Researcher: The target is ribosomal protein S18 acetylase RimI, from Hyphomicrobiales.

Target sequence: MTPVFLRTAGKGDLAKVSDLLARTWHATYDAIYGADRVAEITRSWHSPTRLAAHLTRPSSEFVVADDGKQLLGMAYAATAASDGKLISLHQLYVLPDAEGRGIGQELLREVQNAFPDAERVRLEIELANARALRFFERNGFAVTGPAASAAETAGIDLVVMEKRL

Starting minibinder: MSSRDYRSVTVEVRIDKLSDEEIRKMARRVKEVFPELSLEQIERLLKFALESGSVVLINPEGLYRGRARRRGEYATIRVERRRRVE

Here is the predicted structure of the unmutated complex.
């Protein structure tokens, strides 16, 4: 097994993160949103230009999993502006071929550990994404209700998952 | 190795003397504590720790963390092996 380094992302990683997100989104969400919609979403939301904001956001953590050849995964989290005790987990992705190696669990741990005063972690996820729901449940998250942003995904159920730290 | 999972070592370098040669010197010291890691893996761990402040290495031998801090004119890097977390 090739060693994997979990490290803070830098400017030089942004194109690779964009590619990673496009690949993981297609693998996961084509069946839910359709491939054309996924391509539109990733082009608009996950461009290197949009990802650059992750590098400079205060009270945030942006981590990549690097095997020396490619990025195998990433995580991005930040505290709420008015609540340093709540972590919003915005992104956590691992390439399908790299699953089952503990990378996702360690990425989650790294972003959680970046905020020592935090008491809760919160994320939003498509209810139809059964694999991710199981992953988060195994890591102590539970569904707490529907997501307020559901209207942006027209017809796709989004839920909030939360974990106490 | 023993049944204990935890080991650690701290190395340091003058910030104005940081070079590939100094990283190799630190890596040889780290290798003494972690002989299961290759010098290449240790050098990458040290470089990433210095660049980013913190790095985790996942491999079959275990889970390793490098953490760098500035202390005056020196950077220190603590390298530790941790138990897997369930």

Modeller: Every structure and outcome here reflects a computed view of the interface, not a laboratory measurement.

Researcher: Should phenylalanine 48 to tyrosine, in the binder's second helix, be avoided?

Modeller: Not necessarily; it is predicted to be neutral. Either ring rests against target Phe5 and Arg7, and the hydroxyl adds no contact. The starting design remains the running best.

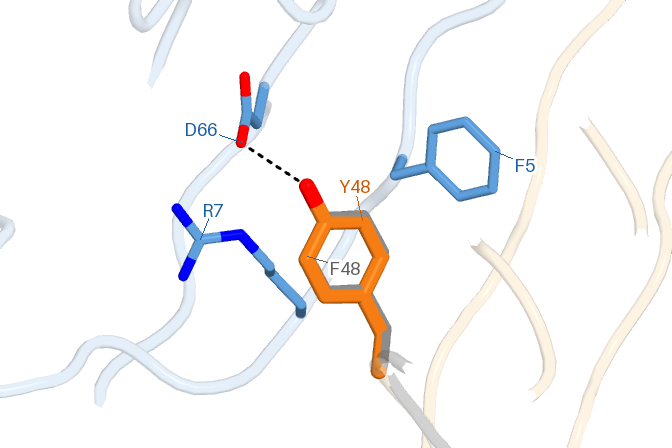
Phenylalanine 48 (gray) to tyrosine (orange), with target Phe5, Arg7 and Asp66 (blue). These views use one predicted model apiece and draw its polar contacts as dashes; only those that persist from model to model count as bonds in the text.

Researcher: Is leucine 45 to serine, in the same helix, deleterious to binding?

Modeller: Yes, predicted binding weakens. Leucine lies against target Phe5, which the small, polar serine hardly reaches, so hydrophobic packing probably suffers.

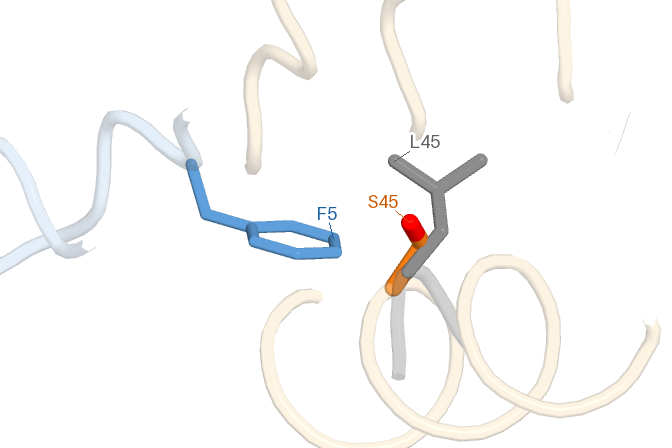
Leucine 45 to serine, with target Phe5.

Researcher: True or false: serine 54 to tyrosine, in the binder's second strand, would boost affinity.

Modeller: False; predicted affinity goes down. Serine skims target Leu6, Arg7 and Thr8, whereas tyrosine hydrogen-bonds to target Glu61 and meets Glu110. Binder Leu45 loses target Phe5, suggesting that the bulky ring disturbs the fit elsewhere.

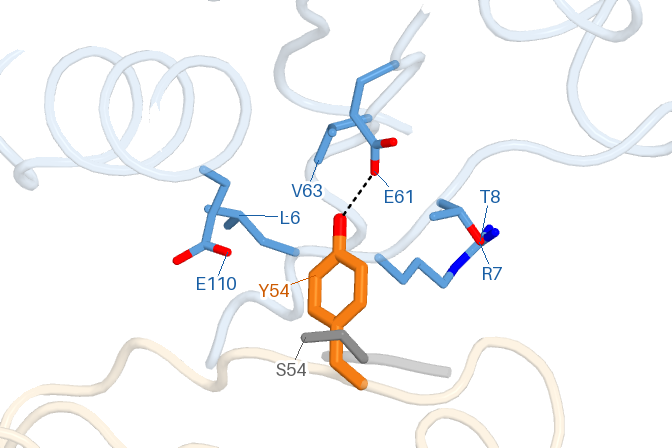
Serine 54 to tyrosine, with target Leu6, Arg7, Thr8, Glu61 and Glu110.

Researcher: If we introduce glutamate 86 to aspartate, at the binder's tail, should we expect improvement?

Modeller: No, expect no meaningful change. Glutamate only grazes target Gln105, and aspartate has no lasting partner. Binder Arg84 gains a hydrogen bond to the backbone of target Arg101, without evident benefit.

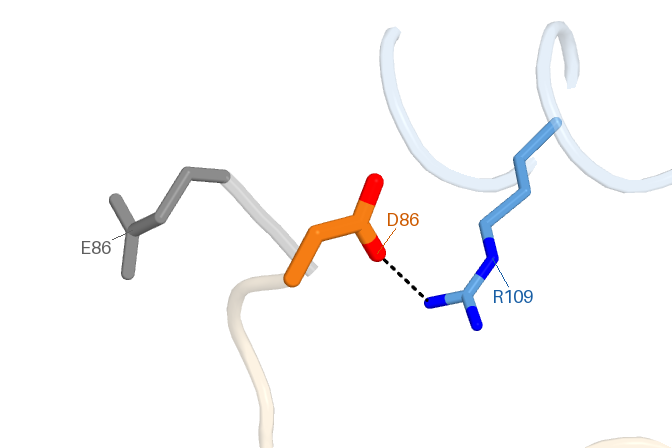
Glutamate 86 to aspartate, with target Arg109 and the old binder overlaid on the new pose.

Researcher: Should valine 55 to isoleucine, in the second strand, be avoided?

Modeller: Yes, predicted binding drops sharply. Isoleucine keeps valine's contact with target Phe5 and adds Arg7, so the contacts alone don't explain it. Perhaps the extra bulk crowds the pairing of binder and target strands.

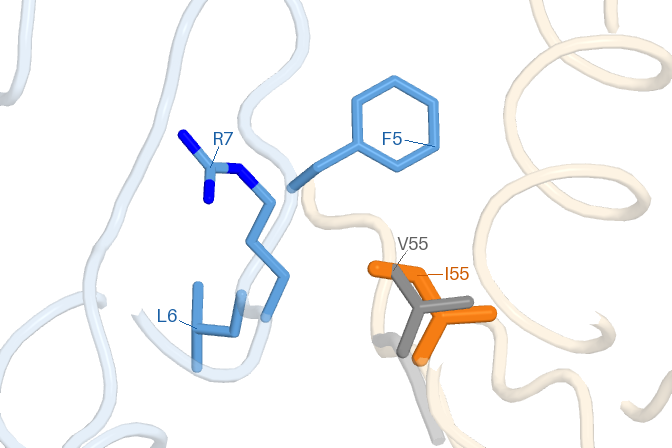
Valine 55 to isoleucine, with target Phe5, Leu6 and Arg7.

Researcher: Is combining phenylalanine 48 to tyrosine with valine 85 to histidine deleterious?

Modeller: No; it is predicted to be advantageous, and this variant becomes the running best. Binder Tyr48 keeps target Phe5 and Arg7 and now hydrogen-bonds to Asp66. In the tail, histidine gives up valine's contact with target Arg109. Tyrosine alone is neutral and histidine is not tried alone, so neither earns sole credit.

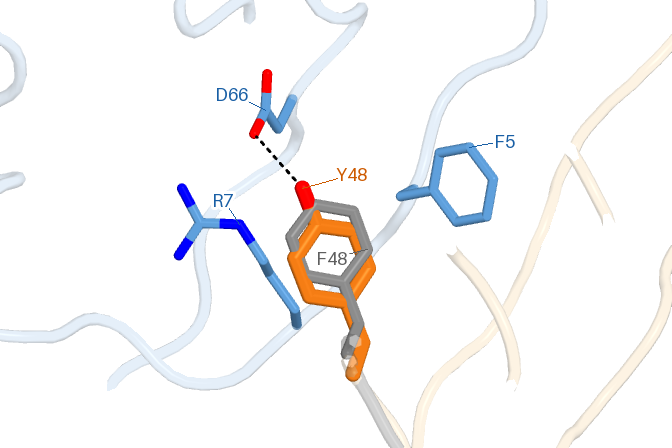
Phenylalanine 48 to tyrosine, with target Phe5, Arg7 and Asp66.

Researcher: True or false: proline 60 to aspartate, in the loop after the second strand, would boost affinity.

Modeller: True, predicted affinity goes up, giving a new running best. Both residues touch target Met1, but aspartate also hydrogen-bonds to its backbone, which may secure that end of the target. Elsewhere, binder Arg84 bonds to target Arg101's backbone, while binder Tyr48 and Ile58 lose target Asp66 and Ile103, respectively.

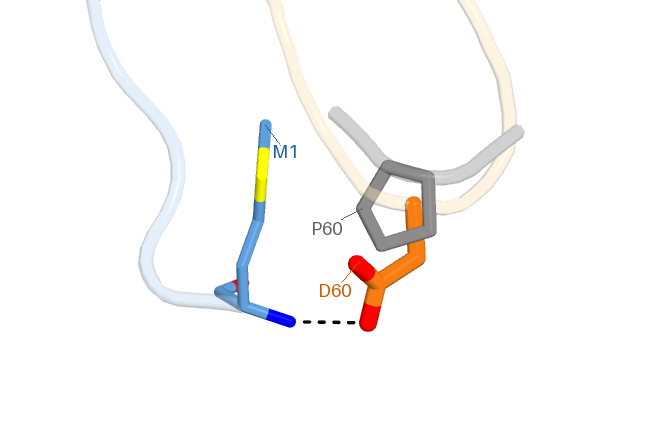
Proline 60 to aspartate, with target Met1.

Researcher: If we introduce leucine 57 to asparagine, in the second strand, should the binder improve?

Modeller: No, expect a decline. Leucine covers target Pro3 and Phe5; asparagine keeps Phe5 and hydrogen-bonds to target Val4's backbone, while binder Val55 settles against Phe5. Those gains apparently cannot replace leucine's hydrophobic surface.

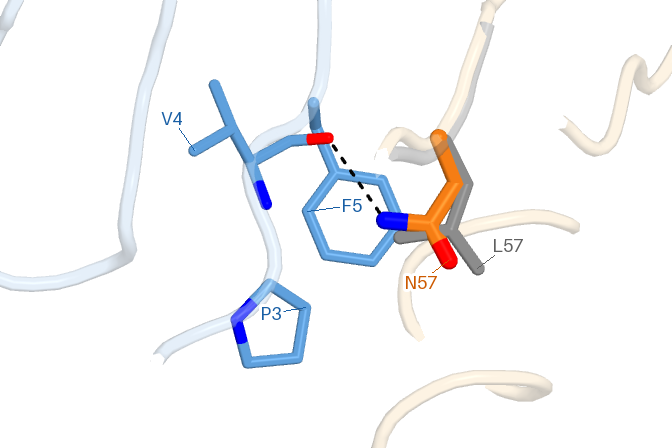
Leucine 57 to asparagine, with target Pro3, Val4 and Phe5.

Researcher: Should glutamine 41 to methionine, in the second helix, be avoided?

Modeller: Not necessarily; it is modelled as neutral. Methionine leans on target Pro3 and Phe5, which glutamine only brushes in the running best, but the closer contact brings no advantage.

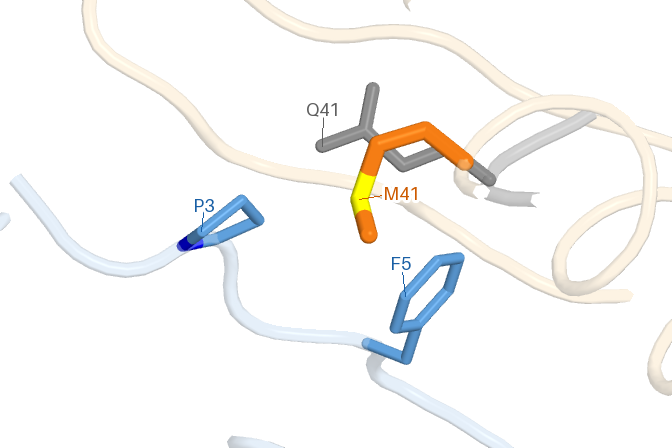
Glutamine 41 to methionine, with target Pro3 and Phe5.

Researcher: Is aspartate 60 to tyrosine deleterious?

Modeller: Yes, according to the prediction. This loop position still touches target Met1 but loses the hydrogen bond to its backbone, supporting the idea that the bond matters.

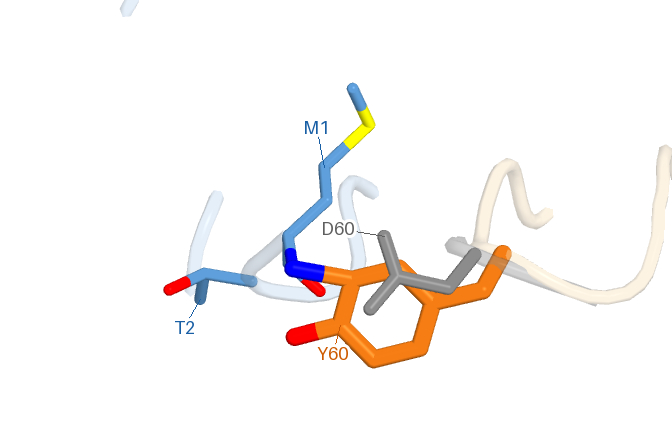
Aspartate 60 to tyrosine, with target Met1 and Thr2.

Researcher: True or false: arginine 44 to valine plus serine 52 to asparagine, both in the second helix, would boost affinity.

Modeller: False; computed affinity falls. Valine retains arginine's contact with target Phe5, while asparagine sits against target Thr8 without the hydrogen bond serine makes in the running best. Either substitution could be responsible.

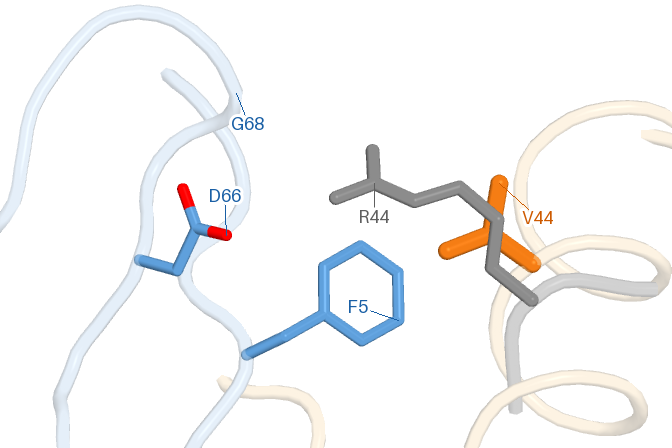
Arginine 44 to valine, with target Phe5, Asp66 and Gly68.

Researcher: If we introduce histidine 85 to glutamate, should we expect improvement?

Modeller: No, expect little change. In the running best, histidine touches target Gln105 and hydrogen-bonds to Arg109. Glutamate holds neither, and binder Arg84 loses its bond to target Arg101, so these tail contacts seem dispensable.

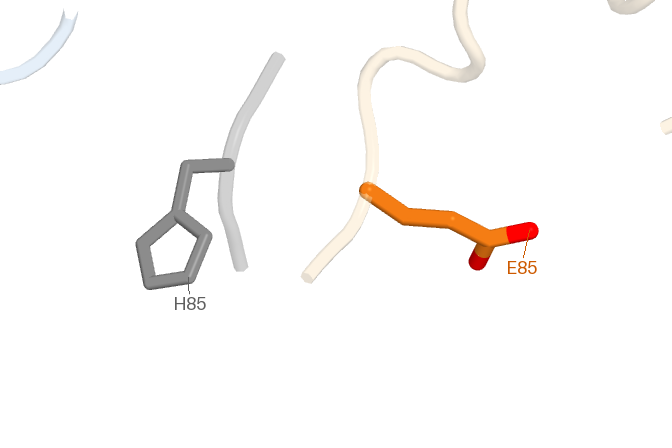
Histidine 85 to glutamate, with the old binder overlaid on the new pose and no target residue near enough to draw.

Researcher: Should leucine 45 to lysine be avoided?

Modeller: Yes, predicted binding drops steeply. Like serine, lysine all but loses leucine's contact with target Phe5. A charge is probably especially costly in this hydrophobic setting.

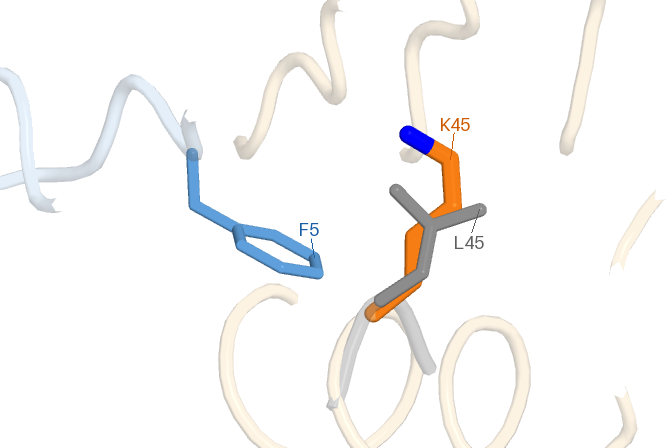
Leucine 45 to lysine, with target Phe5.

Researcher: Is serine 52 to glycine deleterious?

Modeller: No; it is predicted to help, and joins the running best. The hydrogen bond to target Thr8 gives way to a faint touch, and binder Leu45 loses target Phe5, so the contacts don't explain the gain. Glycine may let the helix end turn more comfortably.

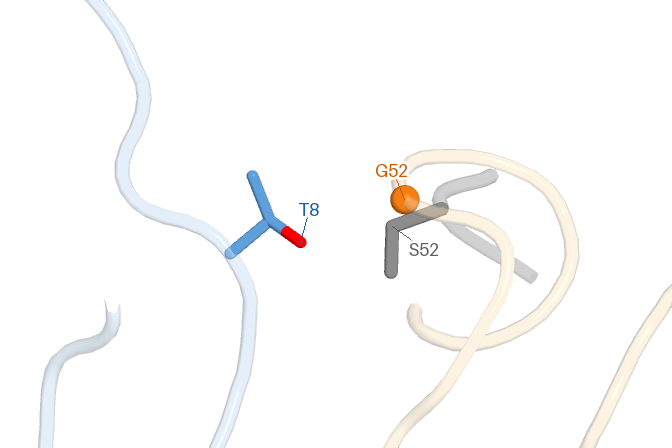
Serine 52 to glycine, with target Thr8.

Researcher: True or false: arginine 65 to histidine, in the binder's third strand, would boost affinity.

Modeller: False; predicted affinity stays level. Arginine forms a salt bridge with target Glu110 but sits near the positive target Arg109. Histidine scarcely reaches Glu110, so lost attraction and relieved repulsion may cancel.

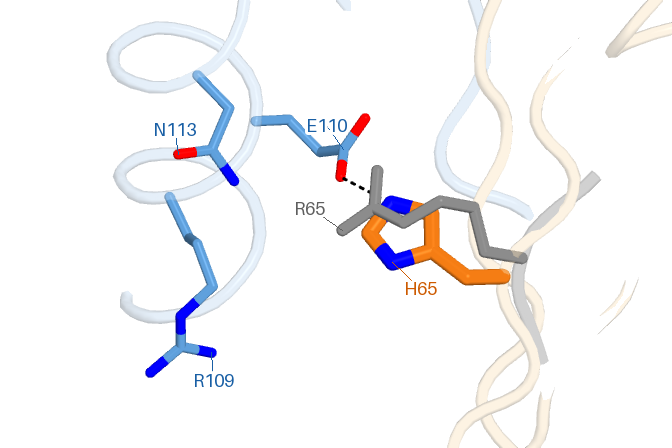
Arginine 65 to histidine, with target Arg109, Glu110 and Asn113.

Researcher: If we introduce valine 55 to isoleucine with leucine 57 to valine, should the binder improve?

Modeller: No, expect a large decline. Binder Ile55 presses on target Phe5 and Arg7, which valine only grazes. Binder Val57 keeps Phe5 but loses target Pro3, now met by binder Gln41. Isoleucine alone does great harm in the starting design, making it the likelier cause.

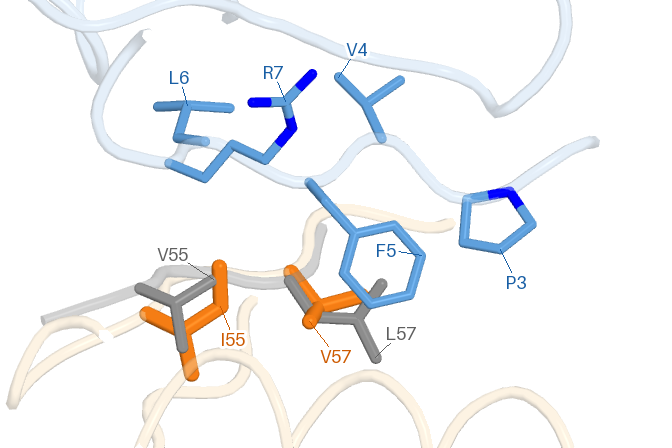
Valine 55 to isoleucine and leucine 57 to valine, with target Pro3 through Arg7.

Researcher: Should methionine 26 to leucine, in the binder's first helix, be avoided?

Modeller: Not necessarily; the prediction is neutral. Both side chains are hydrophobic, and neither stays in contact with the target.

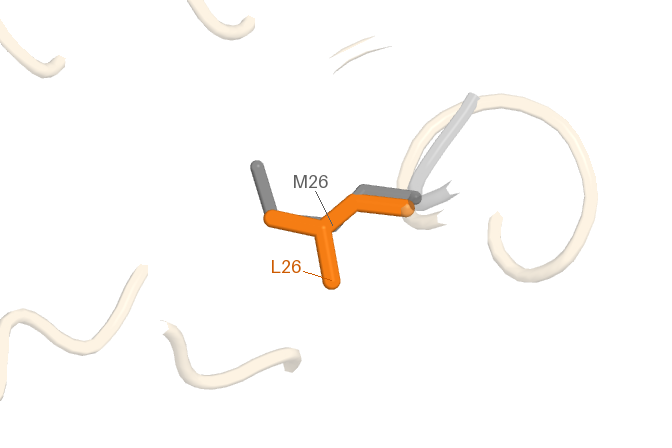
Methionine 26 to leucine, with no target residue near enough to draw.

Researcher: Is glutamine 41 to glutamate deleterious?

Modeller: No, predicted binding is about the same. Glutamine skims target Pro3 and Phe5, while glutamate rests on Pro3. With methionine also neutral, this position seems tolerant.

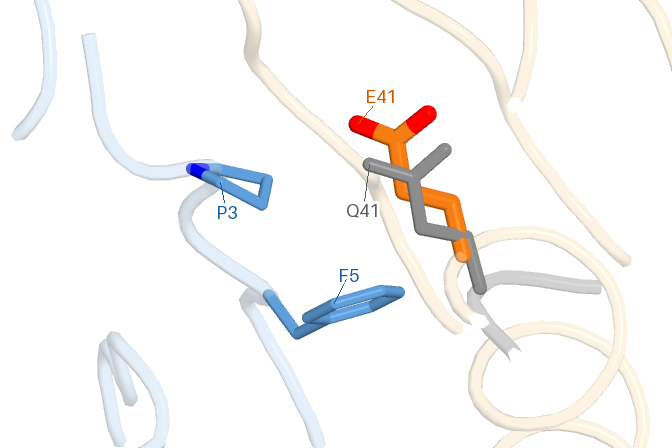
Glutamine 41 to glutamate, with target Pro3 and Phe5.

Researcher: Which design is best overall?

Modeller: The variant carrying phenylalanine 48 to tyrosine, serine 52 to glycine, proline 60 to aspartate and valine 85 to histidine. It is predicted to bind far better than the start, with a confidently modelled interface.

Final sequence: MSSRDYRSVTVEVRIDKLSDEEIRKMARRVKEVFPELSLEQIERLLKYALEGGSVVLINDEGLYRGRARRRGEYATIRVERRRRHE

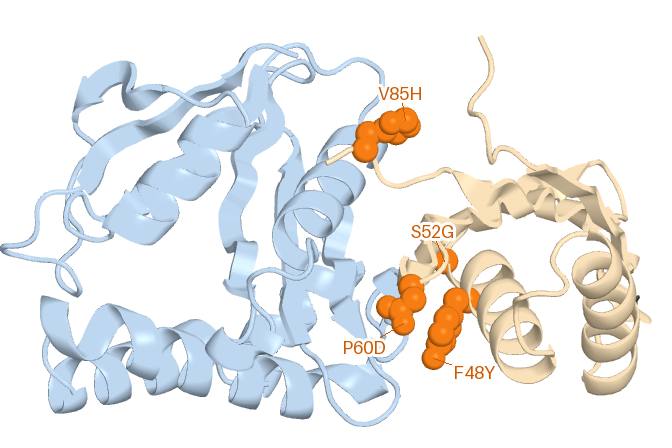
The final complex, with the target pale blue, the binder pale orange and side chains that differ from the start as orange spheres.

Researcher: What does this target want from a binder?

Modeller: The predictions favor a paired strand, with binder Val56 and Ile58 making backbone hydrogen bonds to target Leu6 and Val4. Around target Phe5, they favor the binder's hydrophobic Leu57, an aromatic ring at 48 and the packing of Arg44. They also prefer glycine at 52 and an aspartate at 60 that bonds to target Met1's backbone. Binder Leu63 and Arg65 reach target Glu106 and Glu110, though the salt bridge appears optional.

They argue against polar or charged replacements for binder Leu45, even though its target contact comes and goes, and against isoleucine at 55, asparagine at 57 and tyrosine at 54 or 60. Binder positions 26, 41, 85 and 86 tolerate the substitutions tried.